The target is a bacterial thioredoxin family protein.

Target sequence: MKQRKRILGGLAGAALIVSSTTAIAQANREESIYPEPEVAPKEIKAALAKAGREHKRVILDFGGDWCGDCRVLDRFFHQEPNASLVKAHFVLVHVNIGQFDRNQEIAKQYGVPLAKGVPALAVLDAKGHPVFSQKQGEFESMRKMDPASVTQFLKRWKR

Starting nanobody (VHH) binder, numbered sequentially: EVQLVESGGGVVQPGRSLRLSCAASGFTFSKYSMHWVRQAPGKGLEWIGNIFPGGYIKYNPSLKSLVTISRDDSTNTLYLQMNSLRAEDTAIYYCARARLYYASGDYAFYIYSWGKGTLVTVSS

Computed backbone of the complex, before any changes:
């Protein structure tokens, strides 16, 4: 069998095999949503403090820049009416999970099973207690979801 | 030089179990998603599953009850345990190394290298 760079069966869900230098270069040019994995503890601490001062909740958004559904969810967070809801009621923190090898302990701490898929969300009160933790792949197929579902989620979990 | 060498294949009777190994060298094994893929005679490639650098495992849903994937980063070895083998499990079994990356609105595994495969024949 010859070495094949581009074949991985479609039974892997959203996984596709792309074997070109162009695909790698294009990925490097896409806008970054998730900051470096190591900043997550500091950003969560700052977000909790801000949420306390402003009487808001914190959304933890676990994912990575490689994740198309994560990018769609972030786009929906920044479109109206969701953008206004997020600004008014939440502090949004992007938690970079690397290659499913970074910040796993943070996901465990907040009850988010990364193996069920990403993007994966948790909502915390200002003291850091989870009021919602995504347990299934509810947001895994964001490209197929109605943006109004994100609006309903924000309205459900706002303070 | 990157190498992936599968072993443990052979002829086995239906209902038996078999453990395949993939010995890896030439790269930092612990940084890659490792995959098992098989190809039955006259068929296309069928993805079996993968294990991520962090230890999370995903399986092809149609095979999840029959297989277990594991890795040992200290020996740079990927494993596939197969149970209750049937004639339709006859195939060449390959390991592959990959990483997640973003490609035009979706994520995918970029496959960097494949092994040569090991043949498993399930025959009475």
């Amino acid at each position: 069998m010859k070495q094949r760079k581009r074949i991985l069966g479609g039974l892997a869900g959203a996984a596709l095999i792309v074997s070109s230098t162009t695909a790698i270069a294009q990925a490097n040019r896409e806008e970054s949503i998730y900051p470096e994995p190591e900043v997550a503890p500091k950003e969560i601490k700052a977000a909790l403090a801000k949420a306390g001062r402003e009487h808001k909740r914190v959304i933890l958004d676990f994912g990575g820049d490689w994740c198309g559904d994560c990018r769609v969810l972030d786009r929906f967070f920044h479109q109206e009416p969701n953008a206004s809801l997020v600004k008014a009621h939440f502090v949004l923190v992007h938690v970079n999970i690397g290659q499913f090898d970074r910040n796993q302990e943070i996901a465990k701490q907040y009850g988010v099973p990364l193996a069920k898929g990403v993007p994966a969300l948790a909502v915390l009160d200002a003291k850091g207690h989870p009021v919602f933790s995504q347990k299934q792949g509810e947001f895994e197929s964001m490209r197929k979801m109605d943006p109004a579902s994100v609006t309903q989620f924000l309205k459900r979990w706002k303070r | 030089e990157v190498q992936l060498v599968e072993s443990g294949g052979g002829v086995v009777q239906p209902g038996r179990s078999l453990r395949l190994s993939c010995a890896a060298s030439g790269f930092t094994f612990s940084k890659y998603s490792m995959h098992w893929v098989r190809q039955a005679p006259g068929k296309g490639l069928e993805w079996i599953g993968n294990i991520f650098p962090g230890g999370y495992i995903k399986y092809n849903p149609s095979l999840k009850s029959l297989v277990t994937i594991s890795r040992d980063d200290s020996t740079n070895t990927l494993y596939l345990q197969m149970n209750s083998l049937r004639a339709e499990d006859t195939a060449i079994y390959y390991c592959a190394r990959a990483r997640l990356y973003y490609a035009s609105g979706d994520y995918a595994f970029y496959i960097y290298s494949w092994g040569k495969g090991t043949l498993v024949t399930v025959s009475s």

All structures and binding outcomes described here come from computation, not from experiment.

In round 1, the p.Ala103Phe/p.Ala108Lys variant is predicted to underperform the starting design in binding the target. Both alanines lie in the binder's CDR3, where Ala103 grazes target Val18 and Ala108 rests against target Leu16. The variant cannot be placed on the target with confidence, so its contacts are unknown. Added bulk, or a charge beside these hydrophobic residues, may be hard to accommodate. The starting sequence remains the working design.

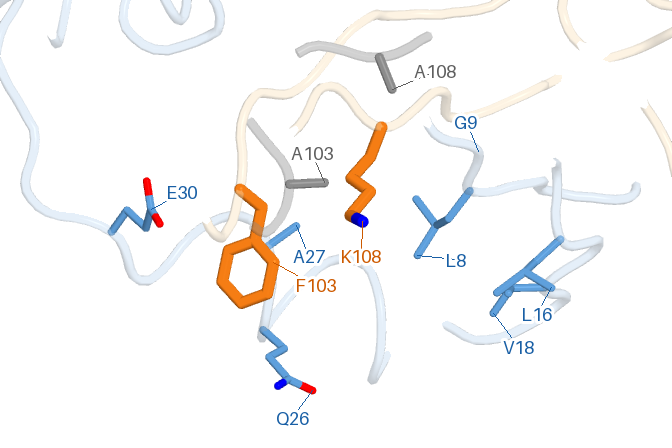
Close-up of p.Ala103Phe/p.Ala108Lys near target Leu16 and Val18, with old side chains in gray, new ones in orange and target residues in blue. In every panel, a dashed line is a polar contact in that particular model; the text counts only contacts that most of the models share.

In round 2, p.Tyr56Leu/p.Asp106Phe is predicted to bind about as well as the working design. In CDR2, Leu56 keeps the tyrosine's contacts with target Phe100 and Ala115 but not those with Gln104 and Leu114. In CDR3, Phe106 trades a salt bridge to target Arg143 for glancing contact with that residue and Trp66. The binder shifts, loosening from target Ile17 and Val18, while its Trp47 reaches target Gly9 and its Lys58 hydrogen-bonds to the backbone of target Ala115. Gains and losses may cancel, and neither mutation is kept.

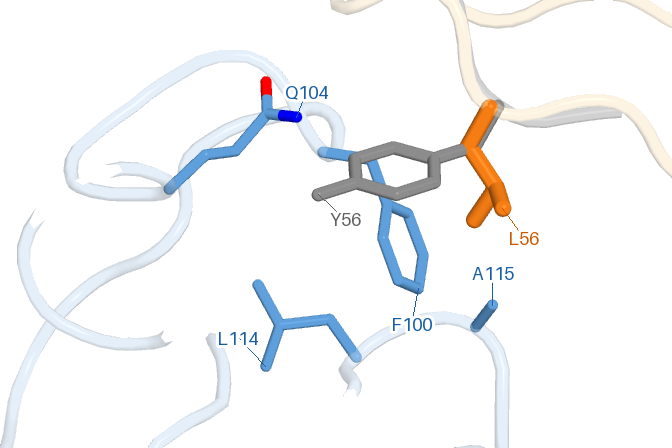
The p.Tyr56Leu site with target Phe100, Gln104, Leu114 and Ala115.

As far as predicted binding goes, p.Ala103Asp/p.Gly105Pro in round 3 is detrimental. Binder Ala103 lies at the edge of target Val18, and the backbone of binder Gly105 hydrogen-bonds to target Arg143. No reliable bound arrangement emerges for the variant. Proline may restrict the loop shape that permits this bond, and aspartate is a poor partner for valine. The pair is discarded.

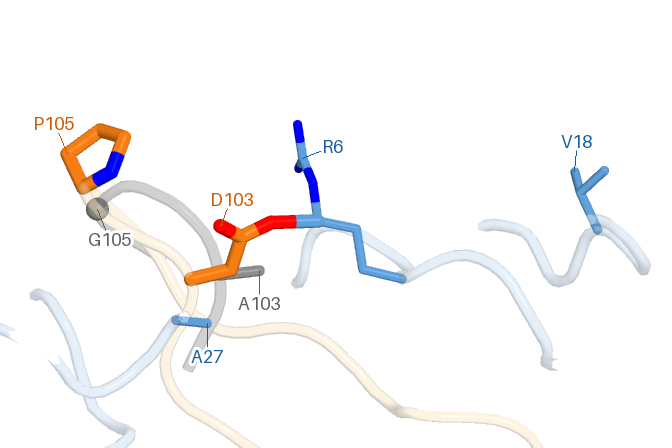
The p.Ala103Asp/p.Gly105Pro sites with target Arg6, Val18 and Ala27.

The short version for p.Leu100Tyr/p.Tyr102Gln in round 4: much worse predicted binding. In CDR3, Leu100 sits against target Trp66 and Phe100 and makes a backbone hydrogen bond to target Gln99, while binder Tyr102 spans target Ala27, Glu30, Trp66, Gly68 and Arg71. The new contacts are unresolved, but glutamine lacks the broad ring that covers this patch, and a tyrosine hydroxyl may fit poorly at position 100. The working design stands.

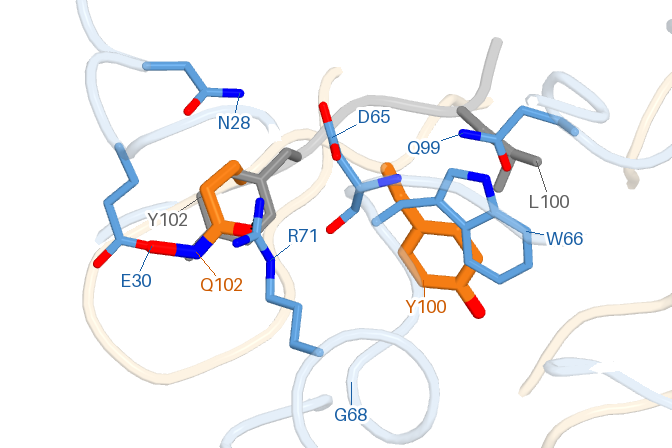
View of p.Leu100Tyr/p.Tyr102Gln among target Glu30, Trp66, Arg71 and Gln99.

In round 5, p.Phe52Val/p.Gly54Lys is predicted to strongly disfavor complex formation relative to the working design. In CDR2, Phe52 leans on target Phe100, and Gly54 skims target Phe100, Asp101 and Gln104. The variant's position is uncertain. Valine may be too short to replace the ring, or lysine too large for a site occupied by glycine. Neither is retained.

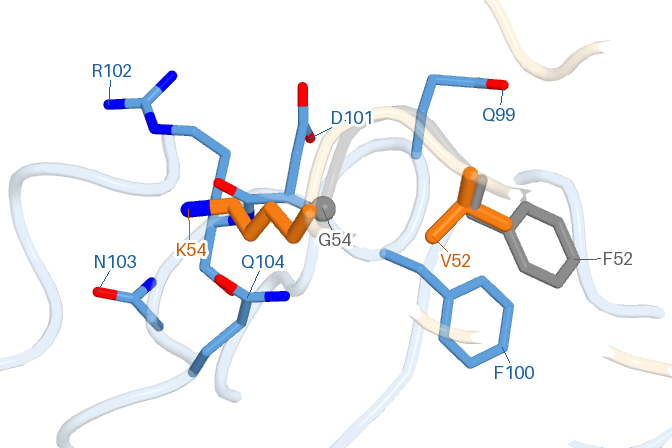
The p.Phe52Val/p.Gly54Lys variant laid onto the working design's pose, near target Phe100, Asp101 and Gln104.

The takeaway for p.Pro53Asp/p.Tyr102Leu in round 6 is that modelled binding deteriorates sharply. Pro53 in CDR2 contacts target Gln99 and Asp101, so an aspartate there could bring like charges together. Binder position 102 again loses the ring that meets target Trp66 and its surroundings. Without a dependable model of the complex, either explanation remains possible, and both mutations are dropped.

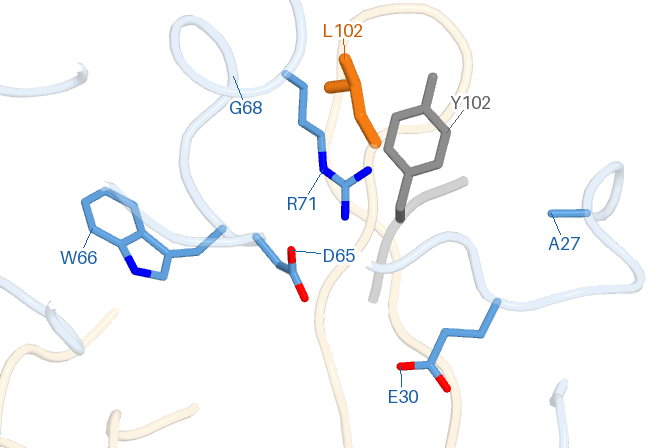
The p.Tyr102Leu site with target Ala27, Glu30, Trp66 and Arg71.

In round 7, the computed binding of p.Tyr101Asn/p.Ser113Gly falls far below that of the working design. Tyr101 in CDR3 lies against target Val18 and hydrogen-bonds to its backbone, whereas binder Ser113 has no consistent partner. The variant has no well-defined binding mode. Asparagine offers less hydrophobic surface, and glycine could loosen the base of the loop. The working design is unchanged.

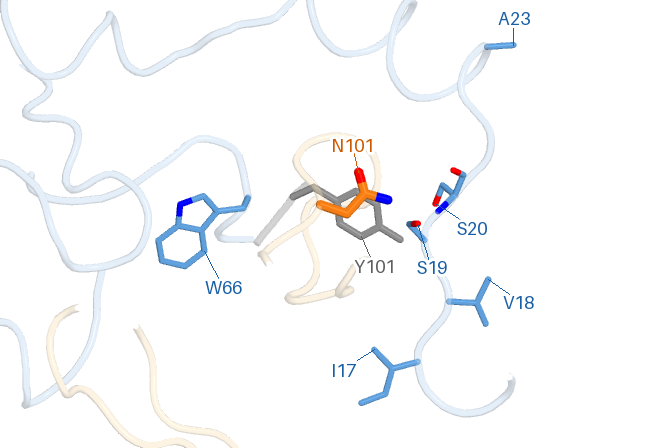
View of p.Tyr101Asn beside target Ile17, Val18, Ser19 and Ala23.

Relative to the working design, p.Asp106Glu/p.Tyr107Phe in round 8 is expected to bind far worse. Binder Asp106 pairs with target Arg143, and binder Tyr107 contacts target Trp66 and Cys67. The mutations preserve both charge and ring, yet the variant cannot be reliably positioned, and these contacts do not explain so large a loss. Since round 2 tolerates removal of the salt bridge, the missing tyrosine hydroxyl is the likelier cause. The pair is set aside.

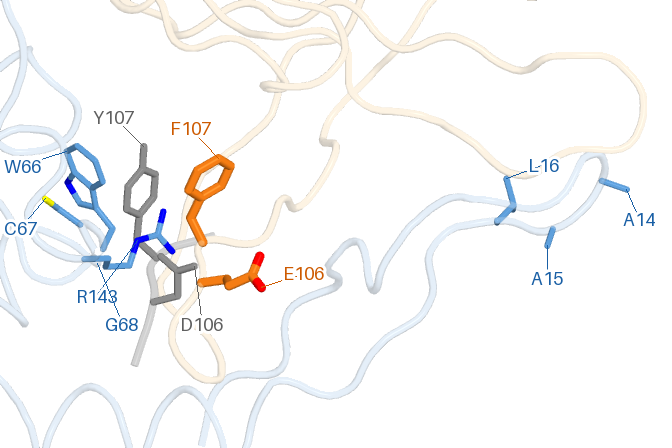
The p.Asp106Glu/p.Tyr107Phe sites with target Trp66, Cys67, Gly68 and Arg143.

For predicted binding, p.Phe52Leu/p.Tyr56Phe in round 9 is detrimental. Both original CDR2 rings meet target Phe100, with the tyrosine also reaching target Gln104, Leu114 and Ala115. The replacements have no trustworthy contacts to compare. Both are hydrophobic, which suggests that shape at position 52 or polarity at 56 also matters, although round 2 tolerates leucine at 56. Neither is adopted.

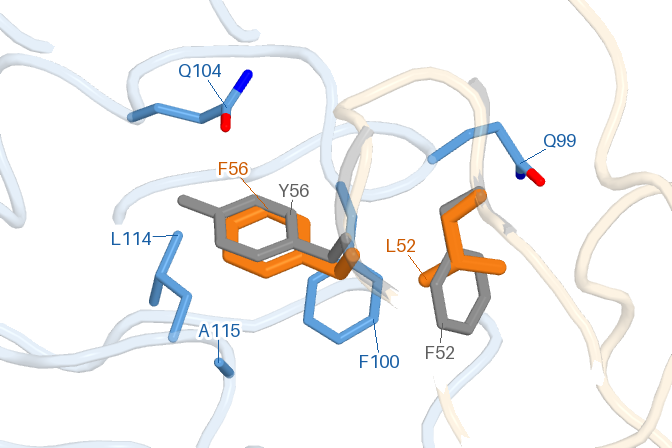
View of p.Phe52Leu/p.Tyr56Phe around target Phe100, Gln104 and Ala115.

In short, p.Gly54His/p.Leu100Ile in round 10 gives much weaker predicted binding. Histidine adds bulk where binder Gly54 passes close to target Phe100, Asp101 and Gln104. Isoleucine branches nearer the backbone than leucine, which could disturb the fit against target Trp66 and Phe100. The bound geometry is unresolved, but together with round 5 the result hints at little room at position 54. The working design is retained.

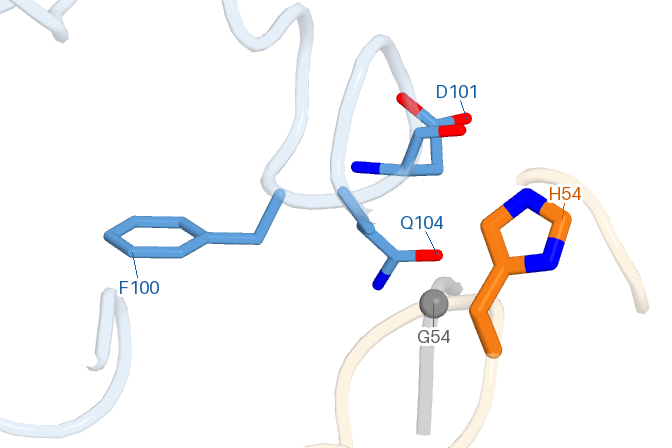
The p.Gly54His site, with the variant superimposed on the working design's pose, beside target Phe100, Asp101 and Gln104.

In round 11, p.His35Leu/p.Phe109Leu seems to leave modelled complex formation essentially unaffected. His35 in CDR1 only brushes target Leu8, while Phe109 in CDR3 contacts target Leu8 and Ala15 and bonds backbone to backbone with target Leu16. Neither new leucine holds a steady contact. The binder also shifts, separating its Tyr101 from target Val18 and its Ile111 from target Ile17. The contacts do not explain why these losses cost so little, and the mutations are not carried forward.

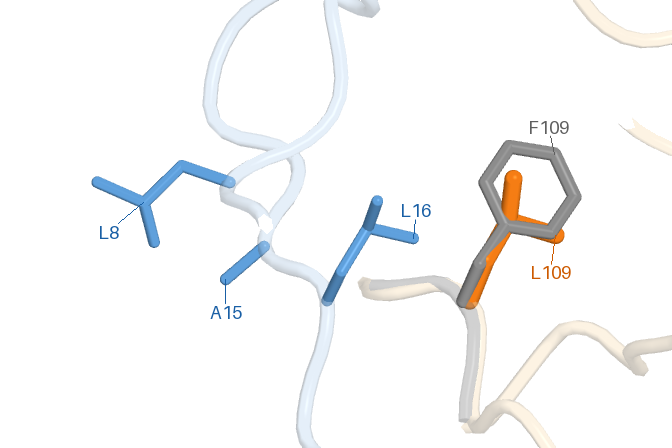
The p.Phe109Leu site with target Leu8, Ala15 and Leu16.

The takeaway for p.Leu100Trp/p.Tyr112Leu in round 12 is that predicted binding improves. Binder Trp100 preserves the contact with target Trp66 and the backbone hydrogen bond to target Gln99, and it meets target Ala15 in place of Phe100. Further along CDR3, Leu112 makes a backbone hydrogen bond to target Arg4, where the tyrosine only grazes target Lys5.

The binder also repositions. Its Phe52 gains target Trp66, its Tyr56 gains target Lys116, its Pro53 moves from target Gln99 and Asp101 to Phe100, and its Trp47 leaves target Leu8. The large indole plausibly bridges the target's N-terminal segment and the Trp66 loop, though neither mutation is tested alone. Both enter the working design.

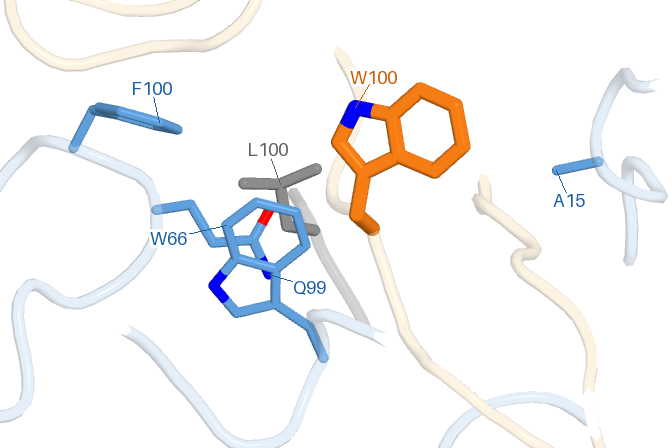
View of p.Leu100Trp among target Ala15, Trp66, Gln99 and Phe100.

In round 13, the p.Tyr102His/p.Gly105Ser variant is predicted to underperform the new working design by a wide margin. Binder Tyr102 now covers target Glu30, Trp66, Gly68 and Arg71, and binder Gly105 lightly touches target Arg143. No convincing complex is obtained for the variant. Histidine's smaller, more polar ring may cover the patch poorly, in line with the losses involving glutamine and leucine, but serine could also strain the loop. Both are rejected.

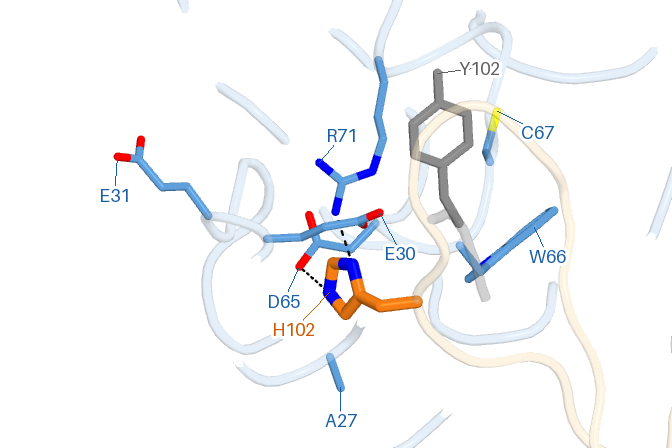
The p.Tyr102His site with target Glu30, Asp65, Trp66 and Arg71.

Relative to the working design, p.Gly54Lys/p.Tyr107Phe in round 14 is expected to bind much more weakly. Binder Gly54 now just reaches target Ala115. Binder Tyr107 lies along target Trp66, Cys67, Gly68 and Arg143, hydrogen-bonding to the backbone of target Gly68 and Asp69 and to the Asp69 side chain. The variant's contacts are uncertain, but phenylalanine has no hydroxyl for such bonds, and lysine may again crowd CDR2. The working design stays as it is.

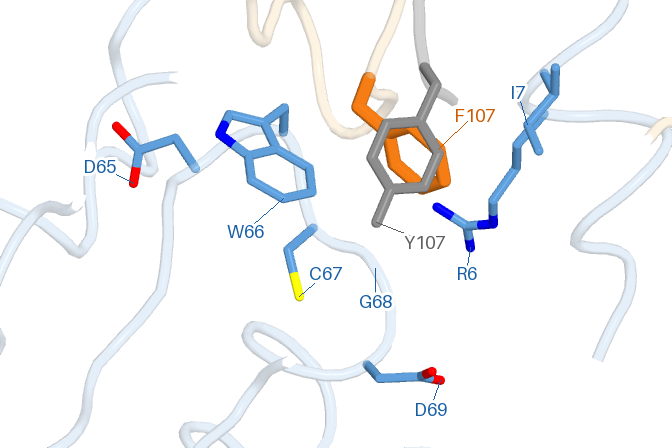
View of p.Tyr107Phe beside target Trp66, Cys67, Gly68 and Asp69.

As far as computed binding goes, p.Trp100Leu/p.Ala103Ser in round 15 is highly detrimental. The reversion removes the indole that touches target Ala15 and Trp66, and serine adds a polar group where binder Ala103 rests on target Gln26. The variant finds no clear placement. The loss is consistent with a contribution from Trp100, but every variant altering Ala103 has also scored worse, so the cause remains open. Trp100 and Ala103 are kept.

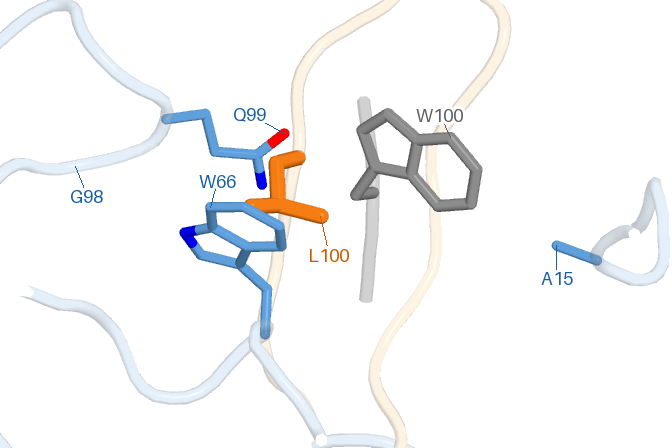
The p.Trp100Leu site, with the variant laid onto the working design's pose, near target Ala15, Trp66 and Gln99.

The short version for p.Tyr101Leu/p.Ser104Arg in round 16: better predicted binding. Binder Leu101 retains the tyrosine's hydrophobic contacts with target Val18 and Ala27 but gives up target Ala23 and Gln26, including a hydrogen bond to the latter. Binder Arg104 now bonds to that glutamine, whereas Ser104 makes a backbone hydrogen bond to target Glu30. Framework Pro61 also gains contact with target Ala14. The pair may divide the work, with leucine covering the nonpolar surface and the long arginine reaching the polar partner. Both are carried into the working design.

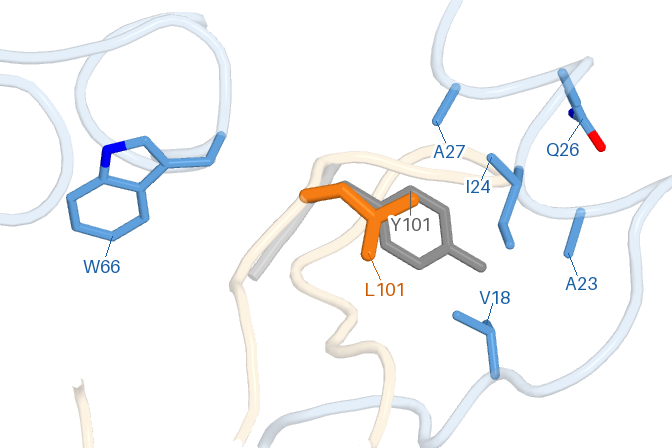
The p.Tyr101Leu site with target Val18, Ala23, Gln26 and Ala27.

In round 17, p.Tyr59Ala/p.Tyr107Leu is predicted to strongly disfavor complex formation. Tyr59 in CDR2 has no stable target contact. Binder Tyr107, by contrast, touches target Ala15, Trp66 through Asp69 and Arg143, hydrogen-bonds to target Gly68 and Asp69, and pairs its backbone with target Leu16. The variant cannot be modelled with confidence on the target. Leucine, like phenylalanine, lacks the hydroxyl, which may explain the loss, although alanine at 59 could also unsettle the binder's fold. Neither is kept.

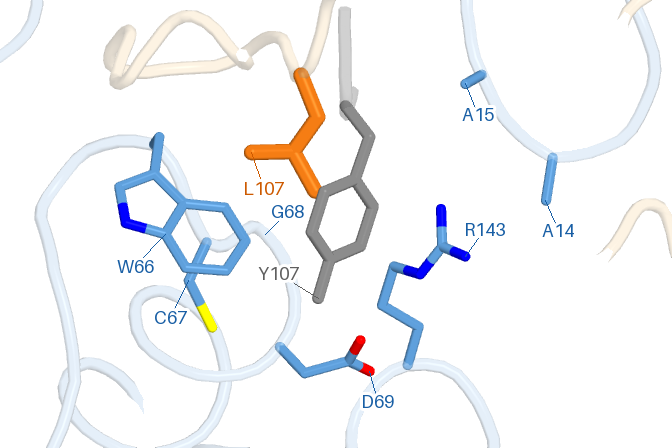
The p.Tyr107Leu site, with the variant superimposed on the working design's pose, among target Ala15, Trp66, Asp69 and Arg143.

The takeaway for p.Arg99Ser/p.Ile111Leu in round 18 is that modelled binding deteriorates greatly. In CDR3, Arg99 lies against target Gln99 and Ile111 against target Ile17, and the corresponding contacts in the variant are undetermined. Serine has much less reach than arginine, and leucine changes the shape of a hydrophobic contact, but these modest interactions do not fully explain the drop. The mutations are discarded.

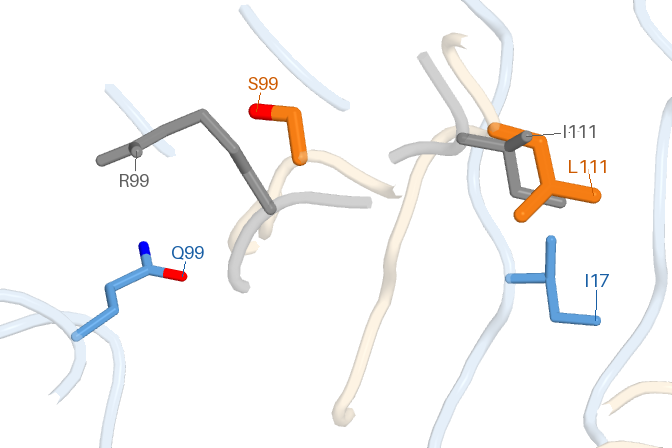
The p.Arg99Ser/p.Ile111Leu variant laid onto the working design's pose, with target Ile17 and Gln99.

The best design overall is the working design from round 16. It carries p.Leu100Trp/p.Tyr101Leu/p.Ser104Arg/p.Tyr112Leu and is predicted to bind far better than the starting nanobody, through a confidently modelled interface.

Final sequence: EVQLVESGGGVVQPGRSLRLSCAASGFTFSKYSMHWVRQAPGKGLEWIGNIFPGGYIKYNPSLKSLVTISRDDSTNTLYLQMNSLRAEDTAIYYCARARWLYARGDYAFYILSWGKGTLVTVSS

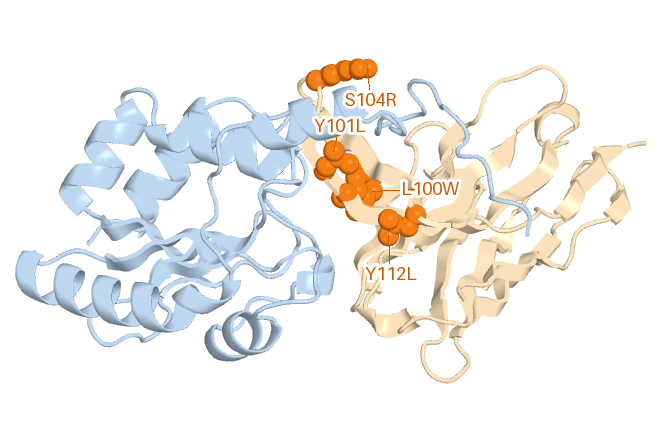
The whole final complex, with the target in pale blue, the binder in pale orange and side chains that differ from the start as orange spheres.

The predictions favor a binder that surrounds target Trp66 with aromatic side chains, here Phe52, Trp100, Tyr102 and Tyr107. The indole at 100 also reaches target Ala15, the ring at 102 extends to target Glu30 and Arg71, and the tyrosine at 107 adds hydrogen bonds to target Gly68 and Asp69. Nearby, binder Phe52, Pro53 and Tyr56 enclose target Phe100.

The target's hydrophobic stretch from Ala12 to Val18 is matched by largely nonpolar binder residues: Leu101 and Ala108 through Ile111 in CDR3, with framework Leu45, Trp47 and Pro61. Backbone hydrogen bonds from binder positions 107 and 109 run along this stretch. Polar pairings complete the interface, with binder Arg104 meeting target Gln26, binder Tyr56 meeting target Glu140 and binder Asp106 meeting target Arg143. Positions 56, 106 and 109 appear to allow some variation, at least in the starting design.

The predictions disfavor variants that replace binder Tyr102, remove the hydroxyl at 107, shrink Phe52 or Arg99, or substitute Gly54, Ala103 or Gly105. They likewise disfavor those that put a charged or small polar side chain at 108 or 101, facing target Leu16 and Val18. Because every mutation is made as one of a pair, these preferences are inferences, best supported where a position gives the same result alongside different partner mutations.